# Editing a minibinder against a MafI family immunity protein

The target is a MafI family immunity protein from Mycobacteriaceae.

Target sequence: MSSSELSDVAWDLVEHCRAALSIPELNTAFVRLGVGDYSEAMVVALKSLTRSAGPPLTDQLLARLTSVEQTYHVEREFSELLAAAPRSG

Starting binder sequence: SFRELFEAFFRKLEKVEDEEAARRAIEEFAEELRERLGVPDEVLESMKEALMEVARERLEEMRRRRRNQ

Predicted complex (target, then binder):
């Protein structure tokens, strides 16, 4: 299964979190994106956001991530991390 | 943007047929990240290592499927 929505959201999430990612996290996230493992890349990004107090999710990005969660088969860890992720405002 | 550079790079990587070509493509990509986006050298070194592993896996899979030449 391949979808431009899933890939678009995954890339946007990793880019949003980029400054908060450690070197190993950057490596894992971008390589996972490149090979099409979008769920794994998004989990890496959400973990770093929570752990390192990175930039909170915007309302737009949160809505897109929620849509992806409802539309695609994602790992349960993704859903748990999304629910815990910091929000702007 | 990271995405534009990364997507162009992976398109090139799909076309390489040996490790030397893969290494050249990876080095060129790392240079673009450094020049255009200011990616620090330590990130680039780690990323090149990970990308080389991906390339090796793809080349090995491709060779297995073709019965190897």
């Amino acid at each position: 299964m391949s979808s431009s929505e899933l890939s678009d959201v995954a890339w946007d999430l990793v880019e949003h979190c980029r400054a908060a990612l450690s070197i190993p996290e950057l490596n894992t996230a971008f390589v996972r994106l490149g090979v099409g493992d979008y769920s794994e890349a998004m989990v890496v990004a959400l973990k770093s956001l929570t752990r390192s107090a990175g930039p909170p999710l915007t309302d737009q990005l949160l809505a897109r991530l929620t849509s992806v969660e409802q539309t695609y088969h994602v790992e349960r860890e993704f859903s748990e991390l999304l629910a815990a992720a910091p929000r702007s405002g | 943007s990271f995405r534009e550079l990364f997507e162009a790079f992976f398109r090139k990587l799909e076309k390489v047929e040996d490790e030397e070509a893969a290494r050249r493509a990876i080095e060129e990509f790392a240079e673009e990240l450094r020049e255009r986006l200011g990616v620090p050298d330590e990130v680039l070194e780690s990323m090149k290592e990970a990308l080389m592993e991906v390339a090796r896996e793809r080349l090995e899979e491709m060779r297995r499927r073709r019965r190897n030449q």

All structures and outcomes here come from computational predictions of the binding interface, not from measurement.

## F10H/S46W

Should the binder carry F10H/S46W, its predicted affinity for the target falls. In the starting design, F10 rests on target G34, while S46 only grazes target I23 and N27. The mutant cannot be placed reliably on the target, so contacts cannot show which edit is responsible. The starting design remains the parent, the best design so far and the basis of the next mutant.

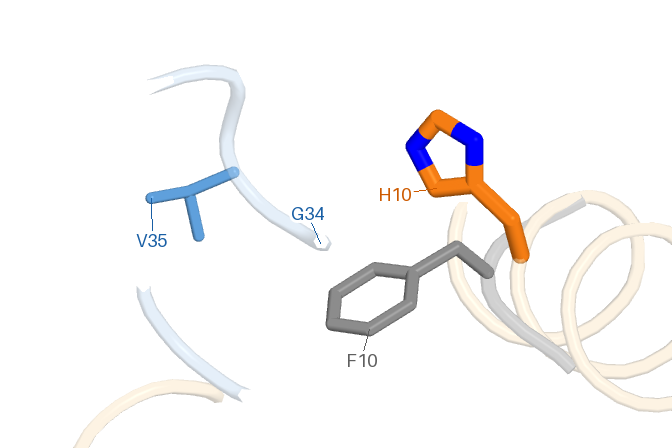
F10H near target G34 and V35, with the mutant laid onto the parent's pose, the old side chain in gray, the new one in orange and target residues in blue. Dashes in these pictures mark polar contacts in a single prediction; the text counts only contacts that most of the models share.

## F2N/R3H

In this binder, F2N/R3H is predicted to reduce binding. The parent's F2 lies against target E15 and F30, and its R3 touches target W11 and forms a salt bridge with target D8. The mutant's pose is uncertain, plausibly because it gives up both a hydrophobic ring and a dependable positive charge. Neither edit is kept.

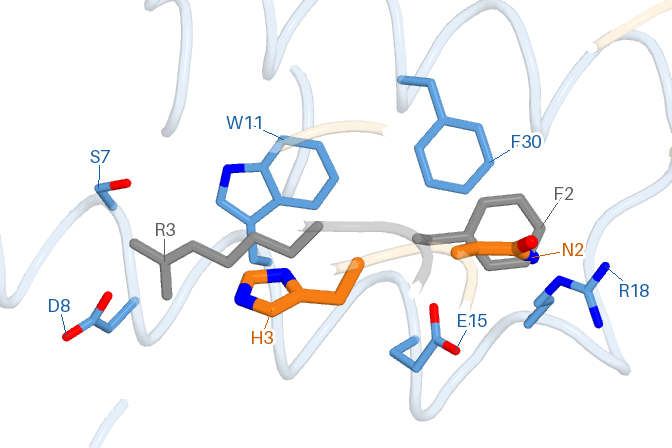
F2N/R3H with target D8, W11, E15 and F30.

## S46Y/L51I

The S46Y/L51I mutant, modelled with the target, seemingly binds about as well as the parent. Y46 reaches target I23, P24 and N27, while I51, like the leucine, only brushes target V31. The binder's V43 backbone gains a hydrogen bond to target N27, and its F2 leaves target E15. The added contact brings no clear benefit, so the parent stays.

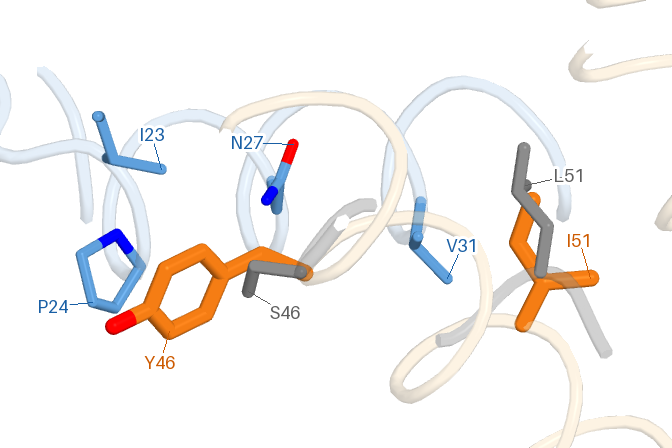
S46Y/L51I with target I23, P24, N27 and V31.

## M47L

With M47L, the binder's predicted affinity holds roughly steady. The methionine in helix 3 leans on target F30, whereas the leucine meets target N27. This looks like an even trade between hydrophobic side chains of similar size, and M47 is retained.

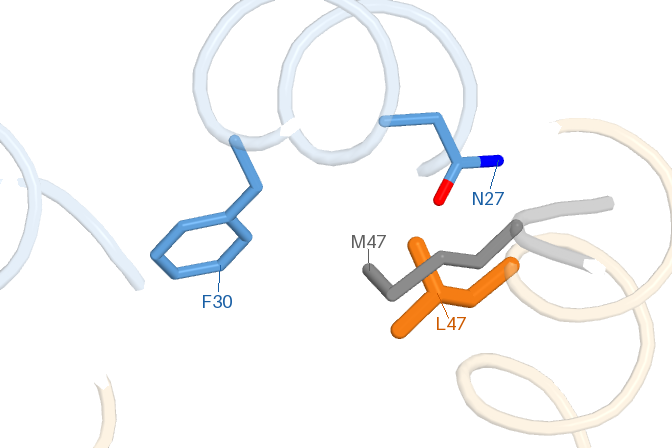
M47L beside target N27 and F30.

## F10I

In this binder, F10I boosts predicted binding. Both side chains sit on target G34, but the binder gains contacts elsewhere: F6 with target V31, M47 with target N27, and a hydrogen bond from E7 to target W11. Its F2 loses target E15. Glycine has no side chain, and the smaller isoleucine may let helix 1 settle more snugly over that exposed backbone. This mutant becomes the parent.

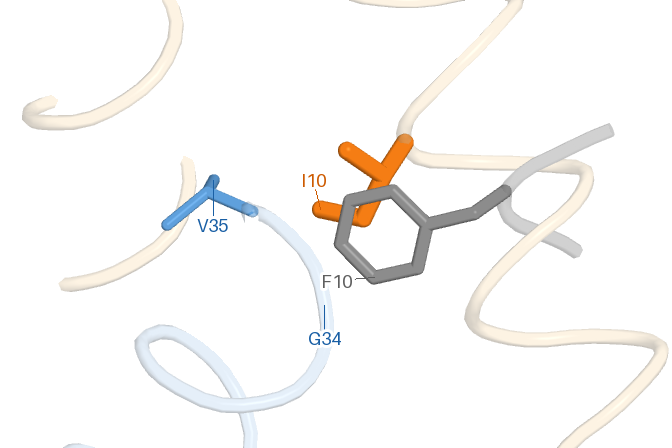
F10I beside target G34 and V35.

## M47L/A50D

Modelled with the target, the M47L/A50D mutant appears to be a far weaker binder. In the parent, M47 meets target N27, and A50 skims target N27 and V31. The mutant has no reliable pose. M47L made little difference earlier, so a charge next to the hydrophobic target V31 is the likelier problem, although A50D is not tested alone. Both edits are dropped.

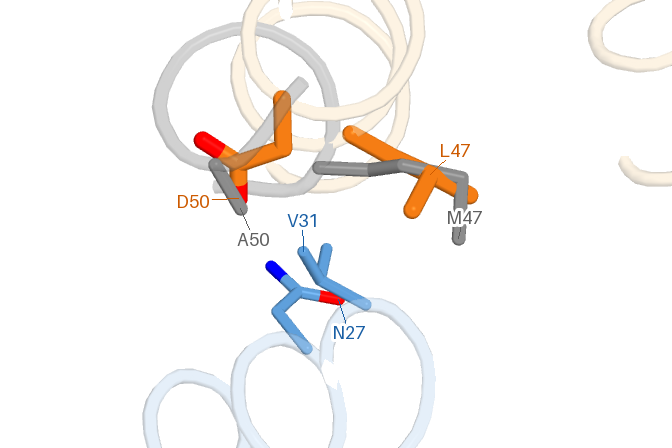
M47L/A50D with target N27 and V31.

## A50Y/V54Y

Should the binder carry A50Y/V54Y, its affinity is expected to fall. Y50 spreads over target N27, T28 and V31, with a hydrogen bond to T28, and Y54 keeps the valine's contact with target V31. The binder's I10 gains target V35, but its V43 loses target I23. The bulky rings may prop part of helix 3 away from the target. The parent stays.

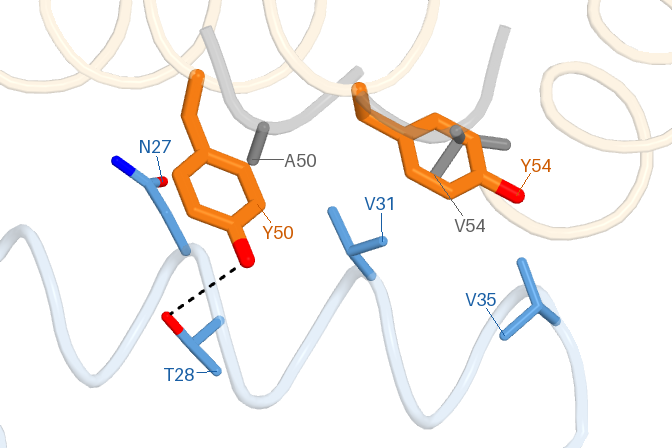
A50Y/V54Y with target N27, T28, V31 and V35.

## E7Y

In this binder, E7Y reduces computed binding. E7 lies against target W11 and hydrogen-bonds to it. Y7 does the same, and also touches target G34 and hydrogen-bonds to target Y38. These contacts do not explain the decline, and the parent keeps E7.

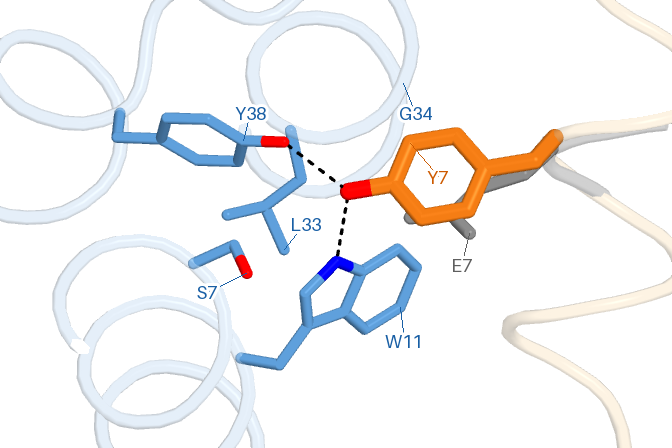
E7Y with target W11, G34 and Y38.

## F6L/A25L

The F6L/A25L mutant, modelled in the complex, is seemingly a far stronger binder. F6 spans target W11, F30, V31 and G34, while L6 keeps only W11 and F30. Elsewhere, the binder's I10 reaches target V35, L51 settles on target V31, and E57 forms a salt bridge with target R32.

A smaller residue at position 6 may let both contacting helices seat better. Position 25, in helix 2, has no lasting target contact before or after, but it could affect the binder's own packing, so the credit cannot be divided. Both edits pass into the new parent.

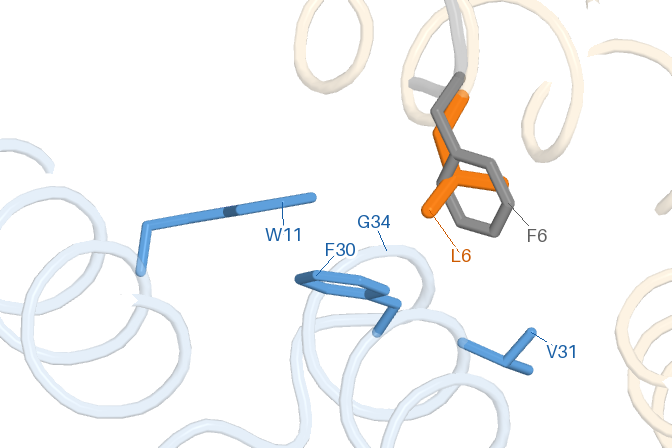
F6L with target W11, F30, V31 and G34.

## E7Y/R58F

With E7Y/R58F, the binder's predicted affinity rises. Y7 preserves the glutamate's hydrogen bond to target W11, adds one to target Y38, and lays its ring against target W11 and G34. F58 just reaches target V35, where R58 had no stable contact. The binder's L6 also gains target G34, and its A50 gains target N27.

E7Y alone hurt the previous parent, so the gain could come from R58F, from the F6L/A25L background, or from the combination. This mutant becomes the parent.

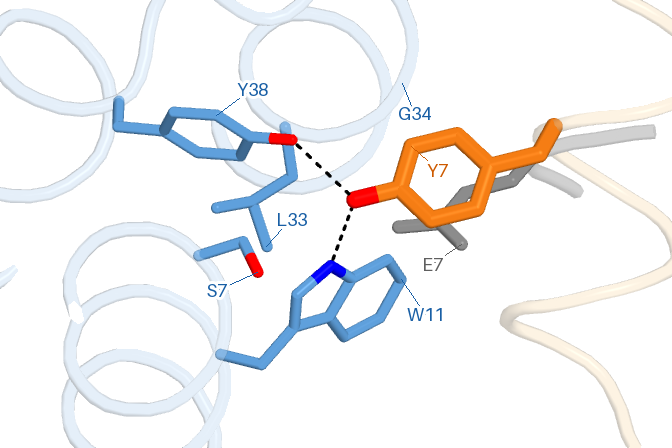
E7Y among target S7, W11, L33, G34 and Y38.

## F2Y/S46Y

In this binder, F2Y/S46Y sharply reduces predicted binding. Y2 contacts target W11 and F30 just as F2 does. Y46 trades the serine's hydrogen bond to target N27 for contact with target I23 and P24, and the binder's M47 loses target F30. S46Y was tolerated alongside L51I when the serine had no such bond to lose. The cost may therefore lie in that bond or in the new hydroxyl at position 2. Neither edit is kept.

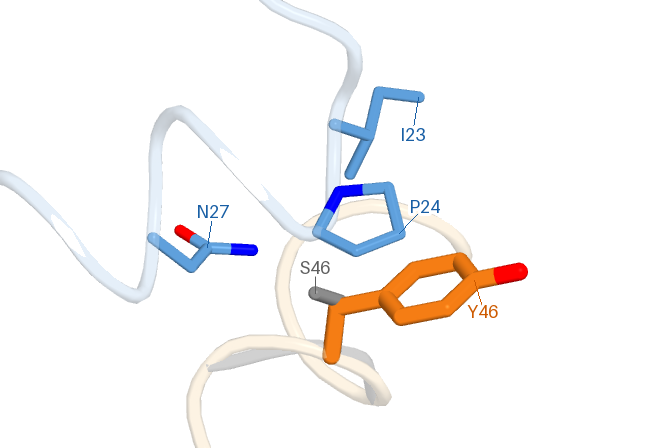
S46Y with target I23, P24 and N27.

## R3Y

The modelled R3Y mutant appears to bind far more weakly. Y3 still touches target W11 and finds a hydrogen bond to target E15, but the arginine's salt bridge to target D8 and hydrogen bond to target S7 are gone. The binder's L6 also loses target W11, and its V43 loses target I23. A neutral ring seems a poor substitute for a long, positive side chain beside the aspartate, and R3 stays.

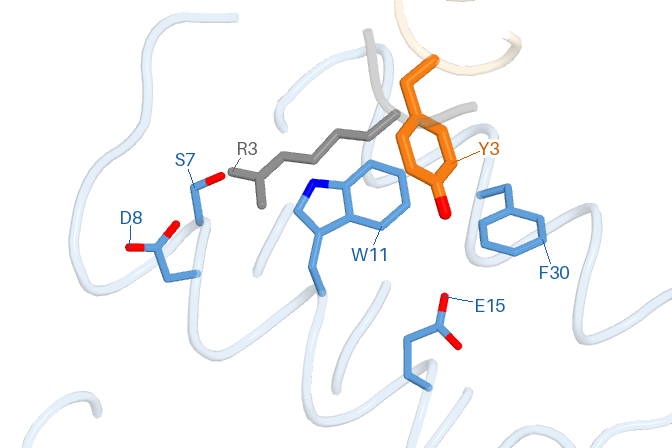
R3Y with target S7, D8, W11 and E15.

## A50T/F58M

Should the binder carry A50T/F58M, its computed affinity drops. A50 fits against target N27 and V31, whereas T50 keeps only V31. M58, like F58, makes glancing contact with target V35, and the binder's M47 loses target F30. The branched threonine may crowd a tight spot, though F58M could also contribute. The parent is unchanged.

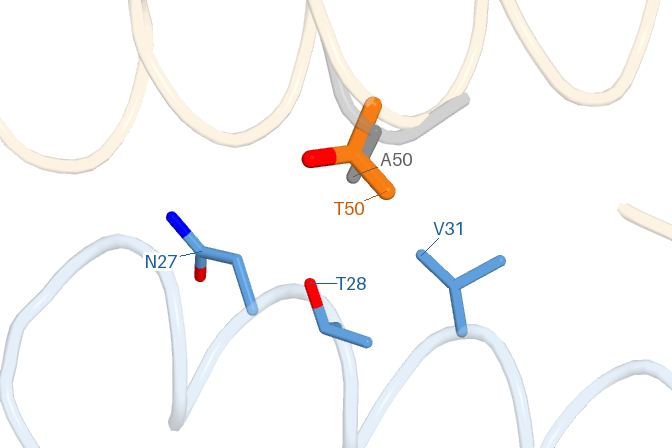
A50T with target N27, T28 and V31.

## I10A/V43L

In this binder, I10A/V43L is expected to reduce binding. A10 still touches target V35 but no longer covers target G34, and the binder's Y7 stops packing against target W11. L43 retains the valine's contact with target I23 and its backbone hydrogen bond to target N27. Alanine may be too short at position 10, but the edits are not tested separately. Both are discarded.

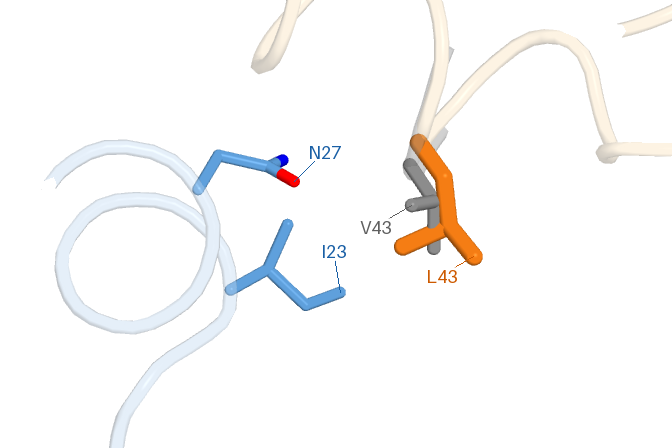
V43L beside target I23 and N27.

## R3E/Y7V

The R3E/Y7V mutant, modelled with the target, is seemingly a weaker binder. E3 touches and hydrogen-bonds to target W11 but loses the links to target S7 and D8, whose negative aspartate probably repels it. V7 lacks the tyrosine's hydrogen bonds and hardly reaches target W11 and G34. The binder's L6 loses those same residues, and its M47 loses target F30. The parent stays.

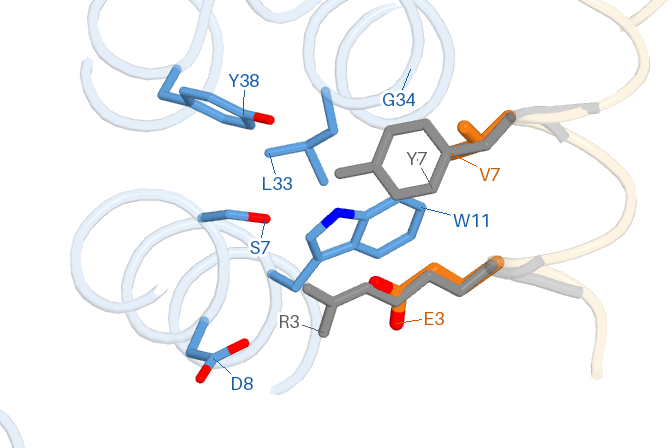
R3E/Y7V with target S7, D8, W11, G34 and Y38.

## L6I/M47S

With L6I/M47S, predicted affinity falls steeply. The parent's L6 contacts target W11, F30 and G34, and its M47 contacts target N27 and F30. No dependable pose emerges for the mutant. Reshaping one side chain while making the other small and polar may disrupt the hydrophobic packing around target F30. Neither edit is kept.

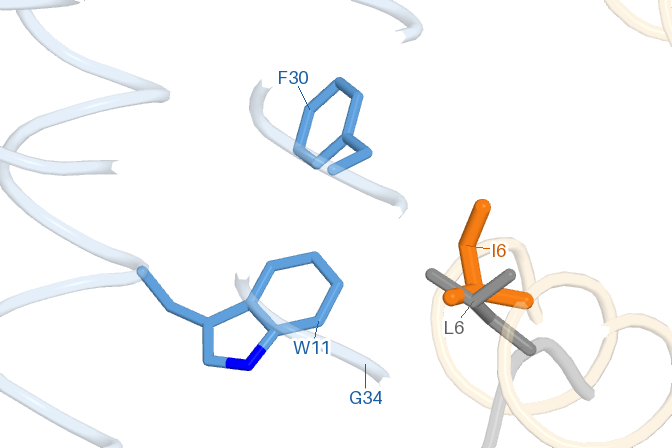
L6I with target W11, F30 and G34.

## M47V/V54E

In this binder, M47V/V54E greatly reduces modelled binding. The shorter V47 keeps target N27 but misses F30. E54 keeps target V31 and forms a salt bridge with target R32, but gives up target V35. The binder's A50 loses target N27 and V31, and its V43 loses the backbone hydrogen bond to target N27. The new salt bridge apparently cannot offset a loosened helix 3, and the parent stays.

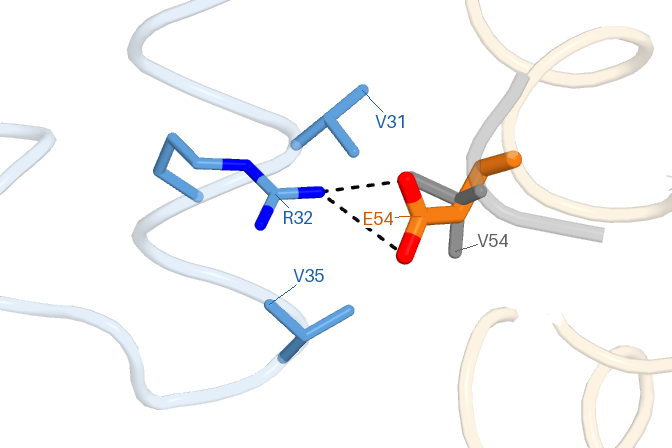
V54E with target V31, R32 and V35.

## Y7L/E57Y

Modelled in the complex, the Y7L/E57Y mutant appears to bind more weakly. L7 holds on to target G34 alone, losing the hydrogen bonds to target W11 and Y38. Y57 forfeits the salt bridge with target R32 and finds no steady partner. The binder's L6, M47 and A50 lose target G34, F30 and N27, respectively. Either loss of polar contact could matter, and both edits are dropped.

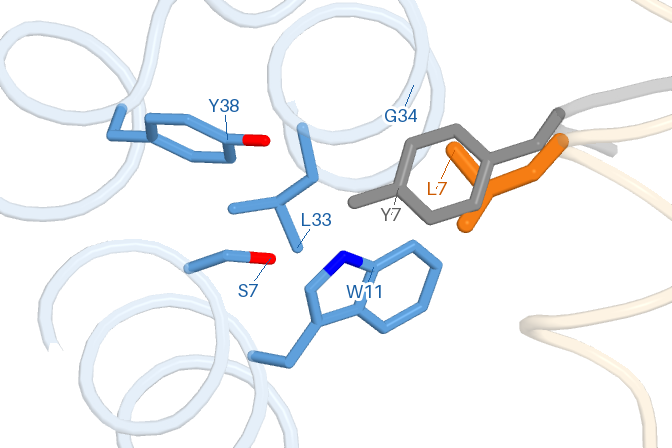
Y7L with target W11, G34 and Y38.

## A50M

Should the binder carry A50M, its affinity is predicted to fall. M50 keeps target N27 but exchanges target V31 for P24. Further along helix 3, V54 loses target V31 and E57 loses its salt bridge with target R32. This single edit suggests that a long side chain here wedges the helix away, and A50 is retained.

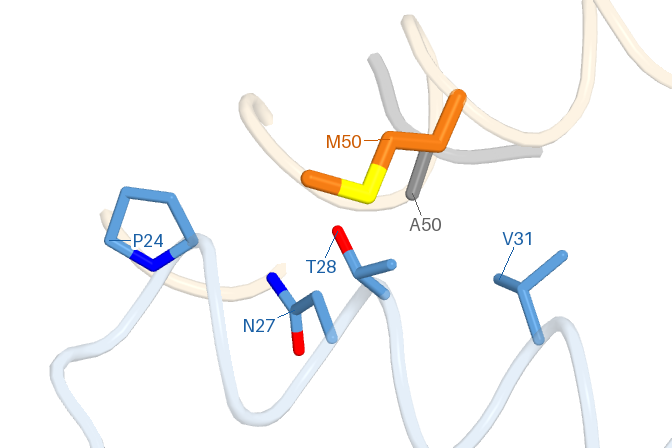
A50M with target P24, N27, T28 and V31.

## F6L/E7Y/F10I/A25L/R58F

The best design carries F6L/E7Y/F10I/A25L/R58F. It is predicted to bind far better than the starting design, and its interface is modelled with confidence.

Final binder sequence: SFRELLYAFIRKLEKVEDEEAARRLIEEFAEELRERLGVPDEVLESMKEALMEVAREFLEEMRRRRRNQ

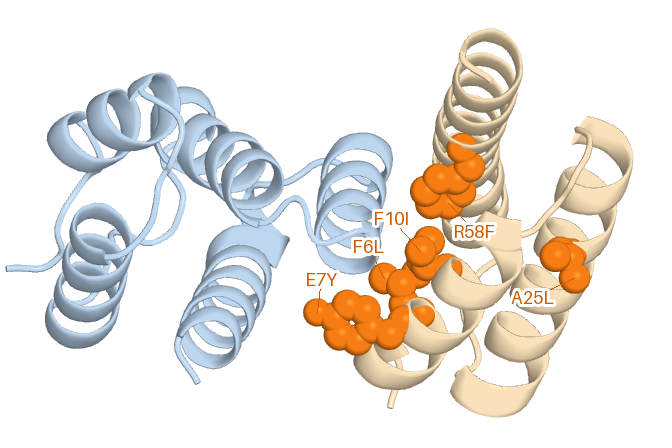
The whole final complex, with the target in pale blue, the binder in pale orange and the side chains changed from the start as orange spheres.

## What the target wants from a binder

On binder helix 1, the predictions favor hydrophobic F2 and L6 against target W11 and F30, and a medium-sized I10 over target G34 and V35. They favor a positive R3 facing target S7 and D8. Y7 links target W11 and Y38, but it is favored only in the company of L6, L25 and F58.

On binder helix 3, the favored design sets E42 and V43 against target I23, while S46 and the V43 backbone hydrogen-bond to target N27. Hydrophobic M47 spans target N27 and F30, and a small A50 fits against target N27 and V31. Aliphatic L51 and V54 cover the target's V31 and V35 patch, and a negative E57 pairs with target R32.

The predictions argue most directly against replacing the binder's R3 or enlarging its A50. Paired edits also caution against short side chains at positions 10 and 47, polar groups at position 2, and charge or bulk at position 54. Overall, they favor side chains that let both helices sit against the target together over those that add a local contact at their neighbours' expense.